Side-chain swaps in a nanobody designed against arsenate reductase

The target was arsenate reductase from Paraburkholderia: MITIYHNPRCSKSRAACELITTTYNSTNEATEIVEYLKHPLTVEQLKQLNAQLGCTVHEMIRDTEAEYKELQLSDLALTDTQLYEALANHPILLQRPIVVRNGRAVIGRPPENVAALFA

The starting nanobody, numbered sequentially rather than by an antibody scheme, was: QVQLVESGGGLVQPGGSLRLSCAASGFDEFFFLMGWYRQAPGKQRELVARFYDEDFKQYADSVKGRFTISGDNAKNTVYLQMNSLKPEDTAVYYCNAVDFIGGGVLTPEDYWGQGTQVTVSS

Modelled complex:
Amino acid sequence: MITIYHNPRCSKSRAACELITTTYNSTNEATEIVEYLKHPLTVEQLKQLNAQLGCTVHEMIRDTEAEYKELQLSDLALTDTQLYEALANHPILLQRPIVVRNGRAVIGRPPENVAALFA
Amino acid sequence: QVQLVESGGGLVQPGGSLRLSCAASGFDEFFFLMGWYRQAPGKQRELVARFYDEDFKQYADSVKGRFTISGDNAKNTVYLQMNSLKPEDTAVYYCNAVDFIGGGVLTPEDYWGQGTQVTVSS
């Protein structure tokens, strides 16, 4: 199962979708699209996704969004739980695209990073 | 109804230039991936250039350095500047748009223009 956390308005997210269909998913493995802005992830789902990514919680957060500054998410005193709560309550903050395959995840920025899941 | 309208094709001498345009209309949302394919007689349709955004583009090896793709996402338009044209570039050039809308699975939905002829001949 290949799962894509997707924002249709994001060109990198659309590029990852095209690269998977045209280049990486040669065996036609089953796919799932999650539009996380319509179906926000819970804190528990975000923790699981972070474990699959193997990155800091800060690396999952878009620092270019207005909400990042408004919620003062650069404050080093914030706990991971507080960061996950911010992501759950403000799903626009989630970095995208995120692709999951076989319990591993990557952030598709640049979109070619997705190739690592098919190596 | 979805429409892709190509323009800018024609007859040109080797070493010449052409600029192709493709405008998309009939979409509810304007966040599609756009690009150019070409098909020479007796050959399969091949990718020429793909526009994702200003910092992510793809080109066929045969056109790198000669062709430049650009886009105007606000107008759902892509352009192909074709310089240093060769007889081998003679083909029907097709605009393509793709969307990944559909029922929770990754399924591409492709849209194609009718094509514009580019002929490079002395």

Every structure and binding outcome described here was computed, and none was measured.

The binder bearing Y52W was predicted to fall far short of the starting design. Y52, in CDR2, had rested against target A15 and E18 and hydrogen bonded to that glutamate. Tryptophan is larger and lacks the phenolic hydroxyl, so it may have both crowded the target helix and given up the bond. The mutant could not be placed reliably on the target, and the starting design remained the current lead.

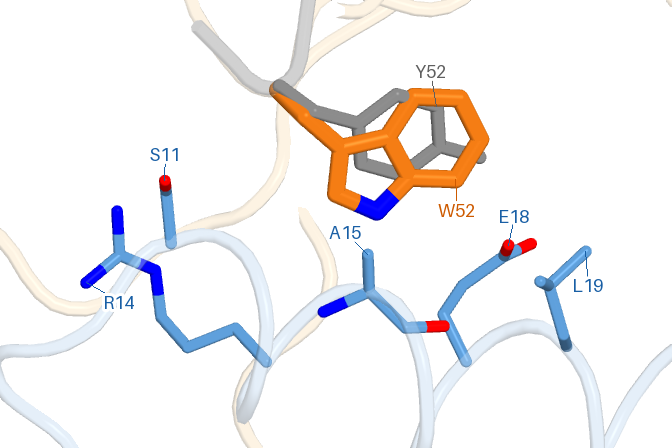
Y52W is shown near target S11, R14, A15, E18 and L19, with the old side chain in gray, the new one in orange and target residues in blue. These views use one predicted model apiece and draw its polar contacts as dashes; the discussion ignores those that don't recur across predictions.

Between the current lead and the F31Y/F100I mutant, the better predicted binder was the lead, by a wide margin. In CDR1, F31 had lain against target P8, R9 and R14, with its backbone hydrogen bonded to R14. In CDR3, F100 had covered target C17, E18 and T21. One swap added a hydroxyl and the other traded a flat ring for a shorter, branched side chain. No convincing complex emerged, and either swap or both could have been responsible.

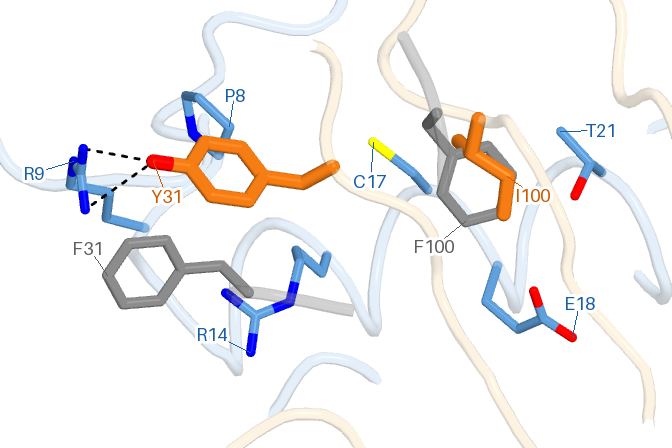
F31Y and F100I are shown with target P8, R9, R14, C17, E18 and T21.

When F100Y was introduced into the current lead, predicted binding improved. The tyrosine kept the ring's contacts with target C17, E18 and T21 and added a hydrogen bond to E18, while binder P108 came to rest on target T21. That glutamate already paired with binder R50 and Y52, but a carboxylate can accept several hydrogen bonds. Adding a donor without sacrificing the ring probably explained the gain, and this mutant became the current lead.

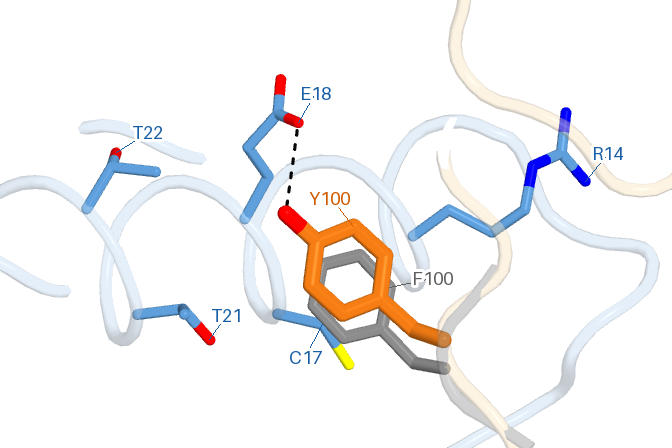
F100Y is shown with target R14, C17, E18, T21 and T22.

The mutant carrying Y100R did far worse in the prediction than the current lead. It gave up the tyrosine that touched target C17 and T21 and bonded to E18, and its position on the target was left uncertain. Arginine might seem a natural partner for glutamate, but binder R50 already supplied that salt bridge. A flexible, charged chain was probably a poor substitute for a ring lying against the helix.

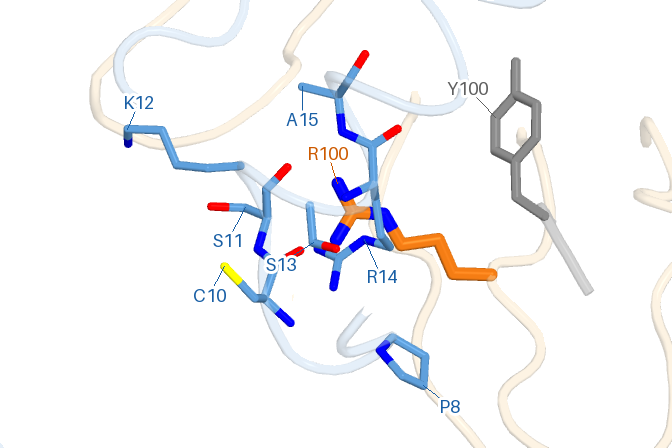
Y100R, laid onto the earlier design's pose, is shown with target P8 and C10 through A15.

Of the current lead and the G104F mutant, the lead was expected to bind better. G104, in CDR3, had formed a main-chain hydrogen bond with the backbone of I33, on a target strand. Phenylalanine instead leaned on target M1 and E32, the strand bond passed to binder G103, and binder Y100 reached target I33. Meanwhile binder Y52 lost its bond to target E18, and binder F56 and L106 parted from target L19 and C17, respectively. Glycine may have allowed a loop shape that kept the rest of the interface seated.

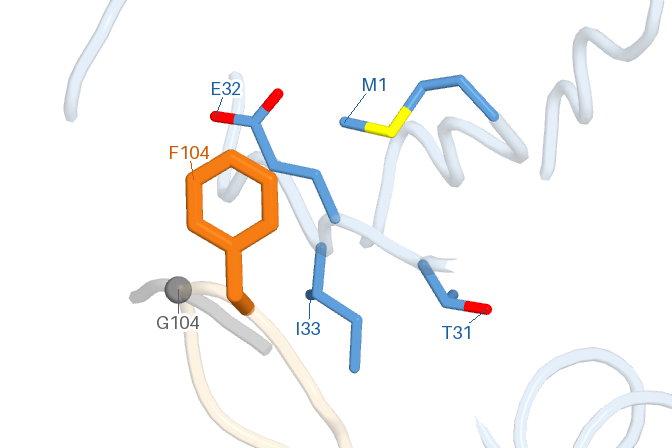
G104F is shown with target M1, T31, E32 and I33.

With F56I placed in the current lead, modelled binding declined sharply. The CDR2 phenylalanine had spanned target A15 and L19 on one helix and P111 and E112 on another. Isoleucine is also hydrophobic, yet the mutant had no dependable bound arrangement. This suggested that the patch needed the reach and broad face of the ring as well as a nonpolar side chain.

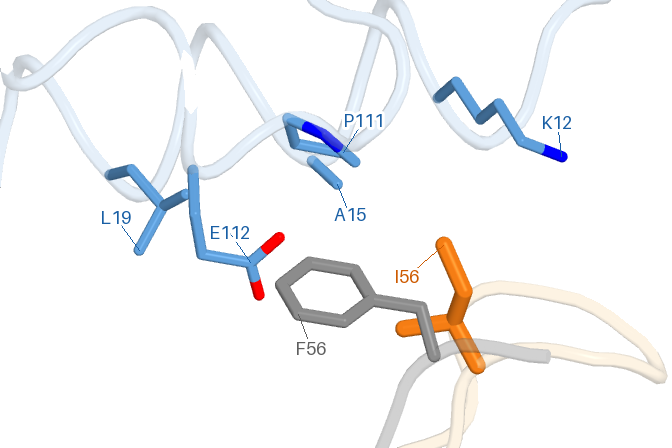
F56I is shown with target K12, A15, L19, P111 and E112.

The binder with F56E was computed to underperform the current lead by a large margin. The same ring contacts were at stake, and again the binder found no well-defined place on the target. Glutamate would have brought a charge against nonpolar target A15, L19 and P111, close to the like charge of E112. That mismatch may have contributed, although loss of the ring was the explanation shared with isoleucine.

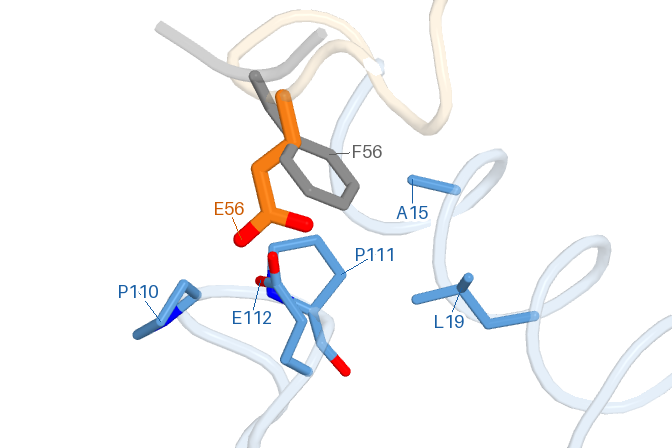
F56E, superimposed on the earlier design's pose, is shown with target A15, L19, P110, P111 and E112.

In the comparison of Y52N/G103H with the current lead, the prediction strongly favored the lead. Binder Y52 had engaged target A15 and E18, whereas G103 in CDR3 had no consistent partner. The mutant's placement was too uncertain to assign new contacts. Asparagine may have been too short to do the tyrosine's job, and histidine may have restricted the glycine-rich loop, but the paired swaps left these possibilities unresolved.

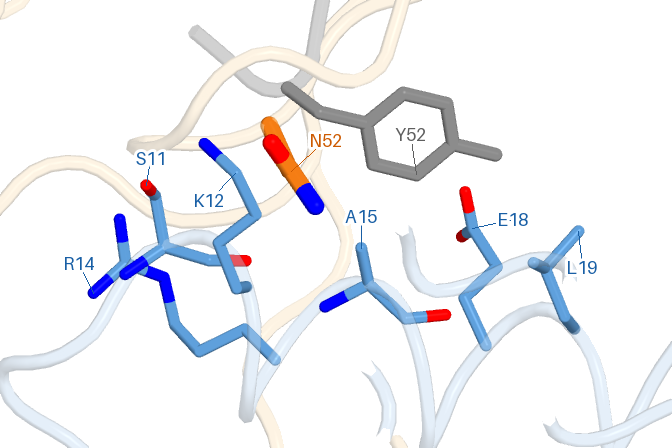
Y52N, laid onto the earlier design's pose, is shown with target S11, K12, R14, A15, E18 and L19.

Introducing P108S into the current lead weakened predicted binding. The CDR3 proline had sat against target T21, and serine made no lasting contact. Binder L106 gained a backbone-to-backbone bond with target T31, but binder F31 lost its packing against target P8 and R9, and binder Y52 lost its bond to target E18. Losses so far from the swap suggested that proline's rigidity helped orient the binder.

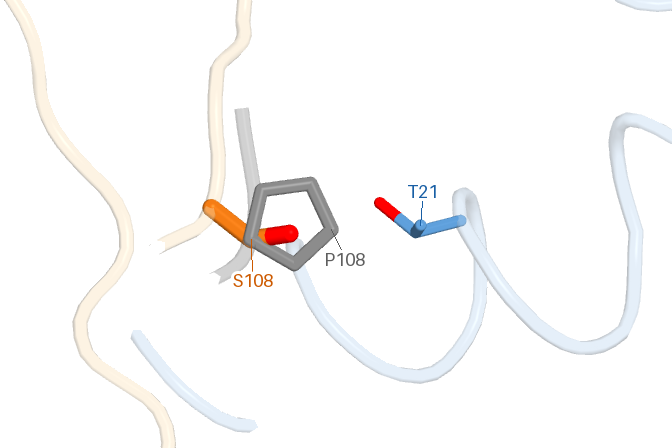
P108S is shown with target T21.

The binder bearing L33Y was predicted to trail far behind the current lead. L33, in CDR1, had nestled against target R14 and E18, a helical turn apart at the center of the site. With tyrosine there, no trustworthy complex was obtained. The long, rigid ring probably did not fit where other binder side chains already converged on target E18.

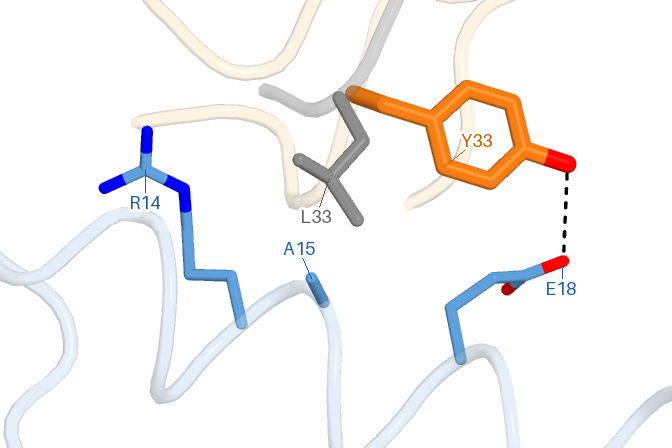
L33Y is shown with target R14, A15 and E18.

Between the Y100S mutant and the current lead, the lead was by far the better modelled binder. Serine retained a hydroxyl but removed the ring that had covered target C17, E18 and T21, and the bound geometry became unreliable. So short a side chain was unlikely to reach the glutamate. Together with the arginine result, this pointed to the ring as the basis of binder position 100, with the hydroxyl a useful addition.

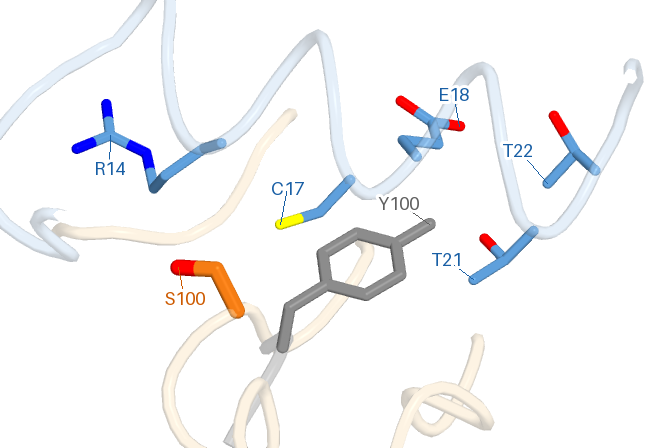
Y100S is shown with target R14, C17, E18, T21 and T22.

When F32Q was made in the current lead, computed binding declined. This CDR1 phenylalanine had only grazed target R14, and glutamine found no regular partner. Elsewhere, binder F56 lost contact with target L19. The direct contacts did little to explain the result, though the ring may have supported the binder's own loop structure.

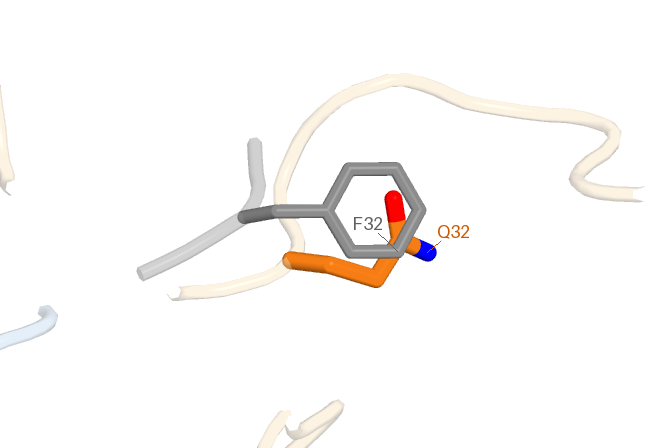
F32Q is shown with no target residue close enough to be drawn.

The binder carrying L33V was predicted to outperform the current lead by a large margin. Valine met target R14 and E18 just as leucine had, and changes appeared in CDR3. Binder Y100 left target T21 and gained a backbone hydrogen bond to target H6, while the bond from binder L106 to target T31 became one between the two backbones. A smaller side chain may have let the binder settle more snugly, which would also fit the poor result with tyrosine. L33V joined F100Y in the current lead.

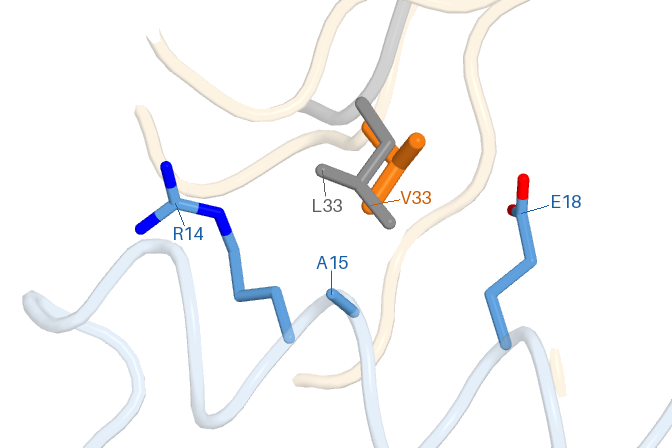
L33V is shown with target R14, A15 and E18.

Of the current lead and its F31T mutant, the better predicted binder was the mutant. By this stage binder F31 touched only target P8 and R9, and threonine kept just P8. Its CDR1 neighbors gained contacts, however, as F30 settled against target R14 and the backbone of F32 hydrogen bonded to the same arginine. Removing bulk beside the target loop plausibly let CDR1 fit better as a whole. F31T was carried forward.

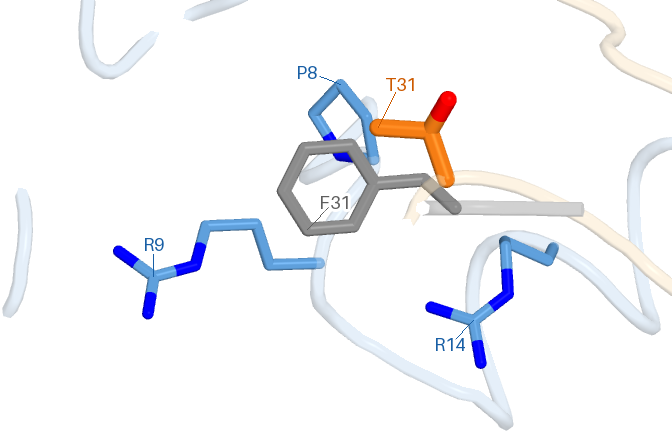
F31T is shown with target P8, R9 and R14.

Adding D53Y/I101S to the current lead improved predicted binding. In CDR2, D53 had touched and hydrogen bonded to target S11 and formed a salt bridge with target K12. Tyrosine exchanged those polar bonds for packing across target S11, K12 and P111. In CDR3, S101 touched target P8 as isoleucine had, Y100 gained contact with target R14, and the G103 backbone bonded to target E35. Broader packing may have outweighed the salt bridge, or serine may have eased the loop into place, but neither swap was tested alone. Both entered the current lead.

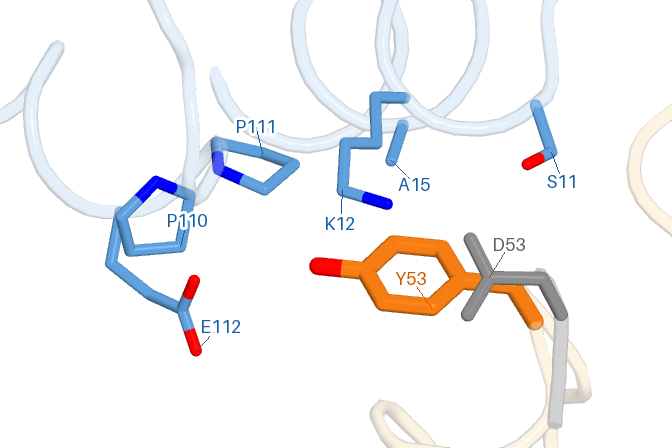
D53Y is shown with target S11, K12, A15, P110, P111 and E112.

The binder bearing E29D/F32R was expected to bind less well than the current lead. In CDR1, D29 kept the glutamate's contact with target R9 and added a salt bridge to it, while R32 preserved the backbone bond to target R14. Binder F30 exchanged its packing against that arginine for a backbone hydrogen bond. Losing the binder's F32 ring may have hurt, as it seemed to with glutamine, although the two swaps could not be separated. Neither was kept.

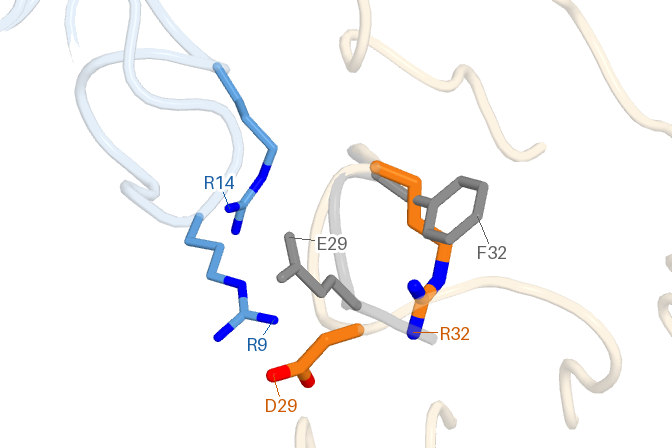
E29D and F32R are shown with target R9 and R14.

The best design overall carried F31T/L33V/D53Y/F100Y/I101S, had a confidently modelled interface, and was predicted to bind far better than the starting nanobody. Its sequence was: QVQLVESGGGLVQPGGSLRLSCAASGFDEFTFVMGWYRQAPGKQRELVARFYYEDFKQYADSVKGRFTISGDNAKNTVYLQMNSLKPEDTAVYYCNAVDYSGGGVLTPEDYWGQGTQVTVSS

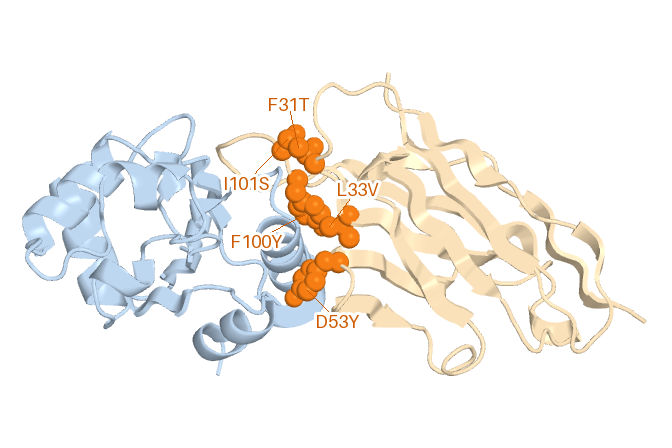
The whole final complex is shown with the target in pale blue, the binder in pale orange and the side chains that differ from the start as orange spheres.

Taken together, the predictions favored a binder built around the target helix bearing R14, A15 and E18. Target E18 took a salt bridge from binder R50 and hydrogen bonds from binder Y52 and Y100. On the binder, position 100 did best with a ring carrying a hydroxyl, position 33 with a small hydrophobic side chain, and position 56 with a phenylalanine reaching between the target's helices. Toward the edge, the models preferred a compact threonine at binder position 31, phenylalanine at 32, and tyrosine at 53 together with serine at 101. In CDR3, glycines 102 to 104 offered backbone bonds to target E35 and I33, and L106 lay against target T21, T31 and I33. Proline was preferred to serine at binder position 108.

The predictions disfavored larger rings at binder positions 33 and 52, nonaromatic replacements at 32, 56 and 100, and bulk at 104. Charge pairing alone was a poor guide, since one mutant lost a salt bridge and improved in the models while another gained one and declined. What they favored most consistently was a close fit against the target helix, with the central aromatic rings kept and CDR3 free to bond along the target strand.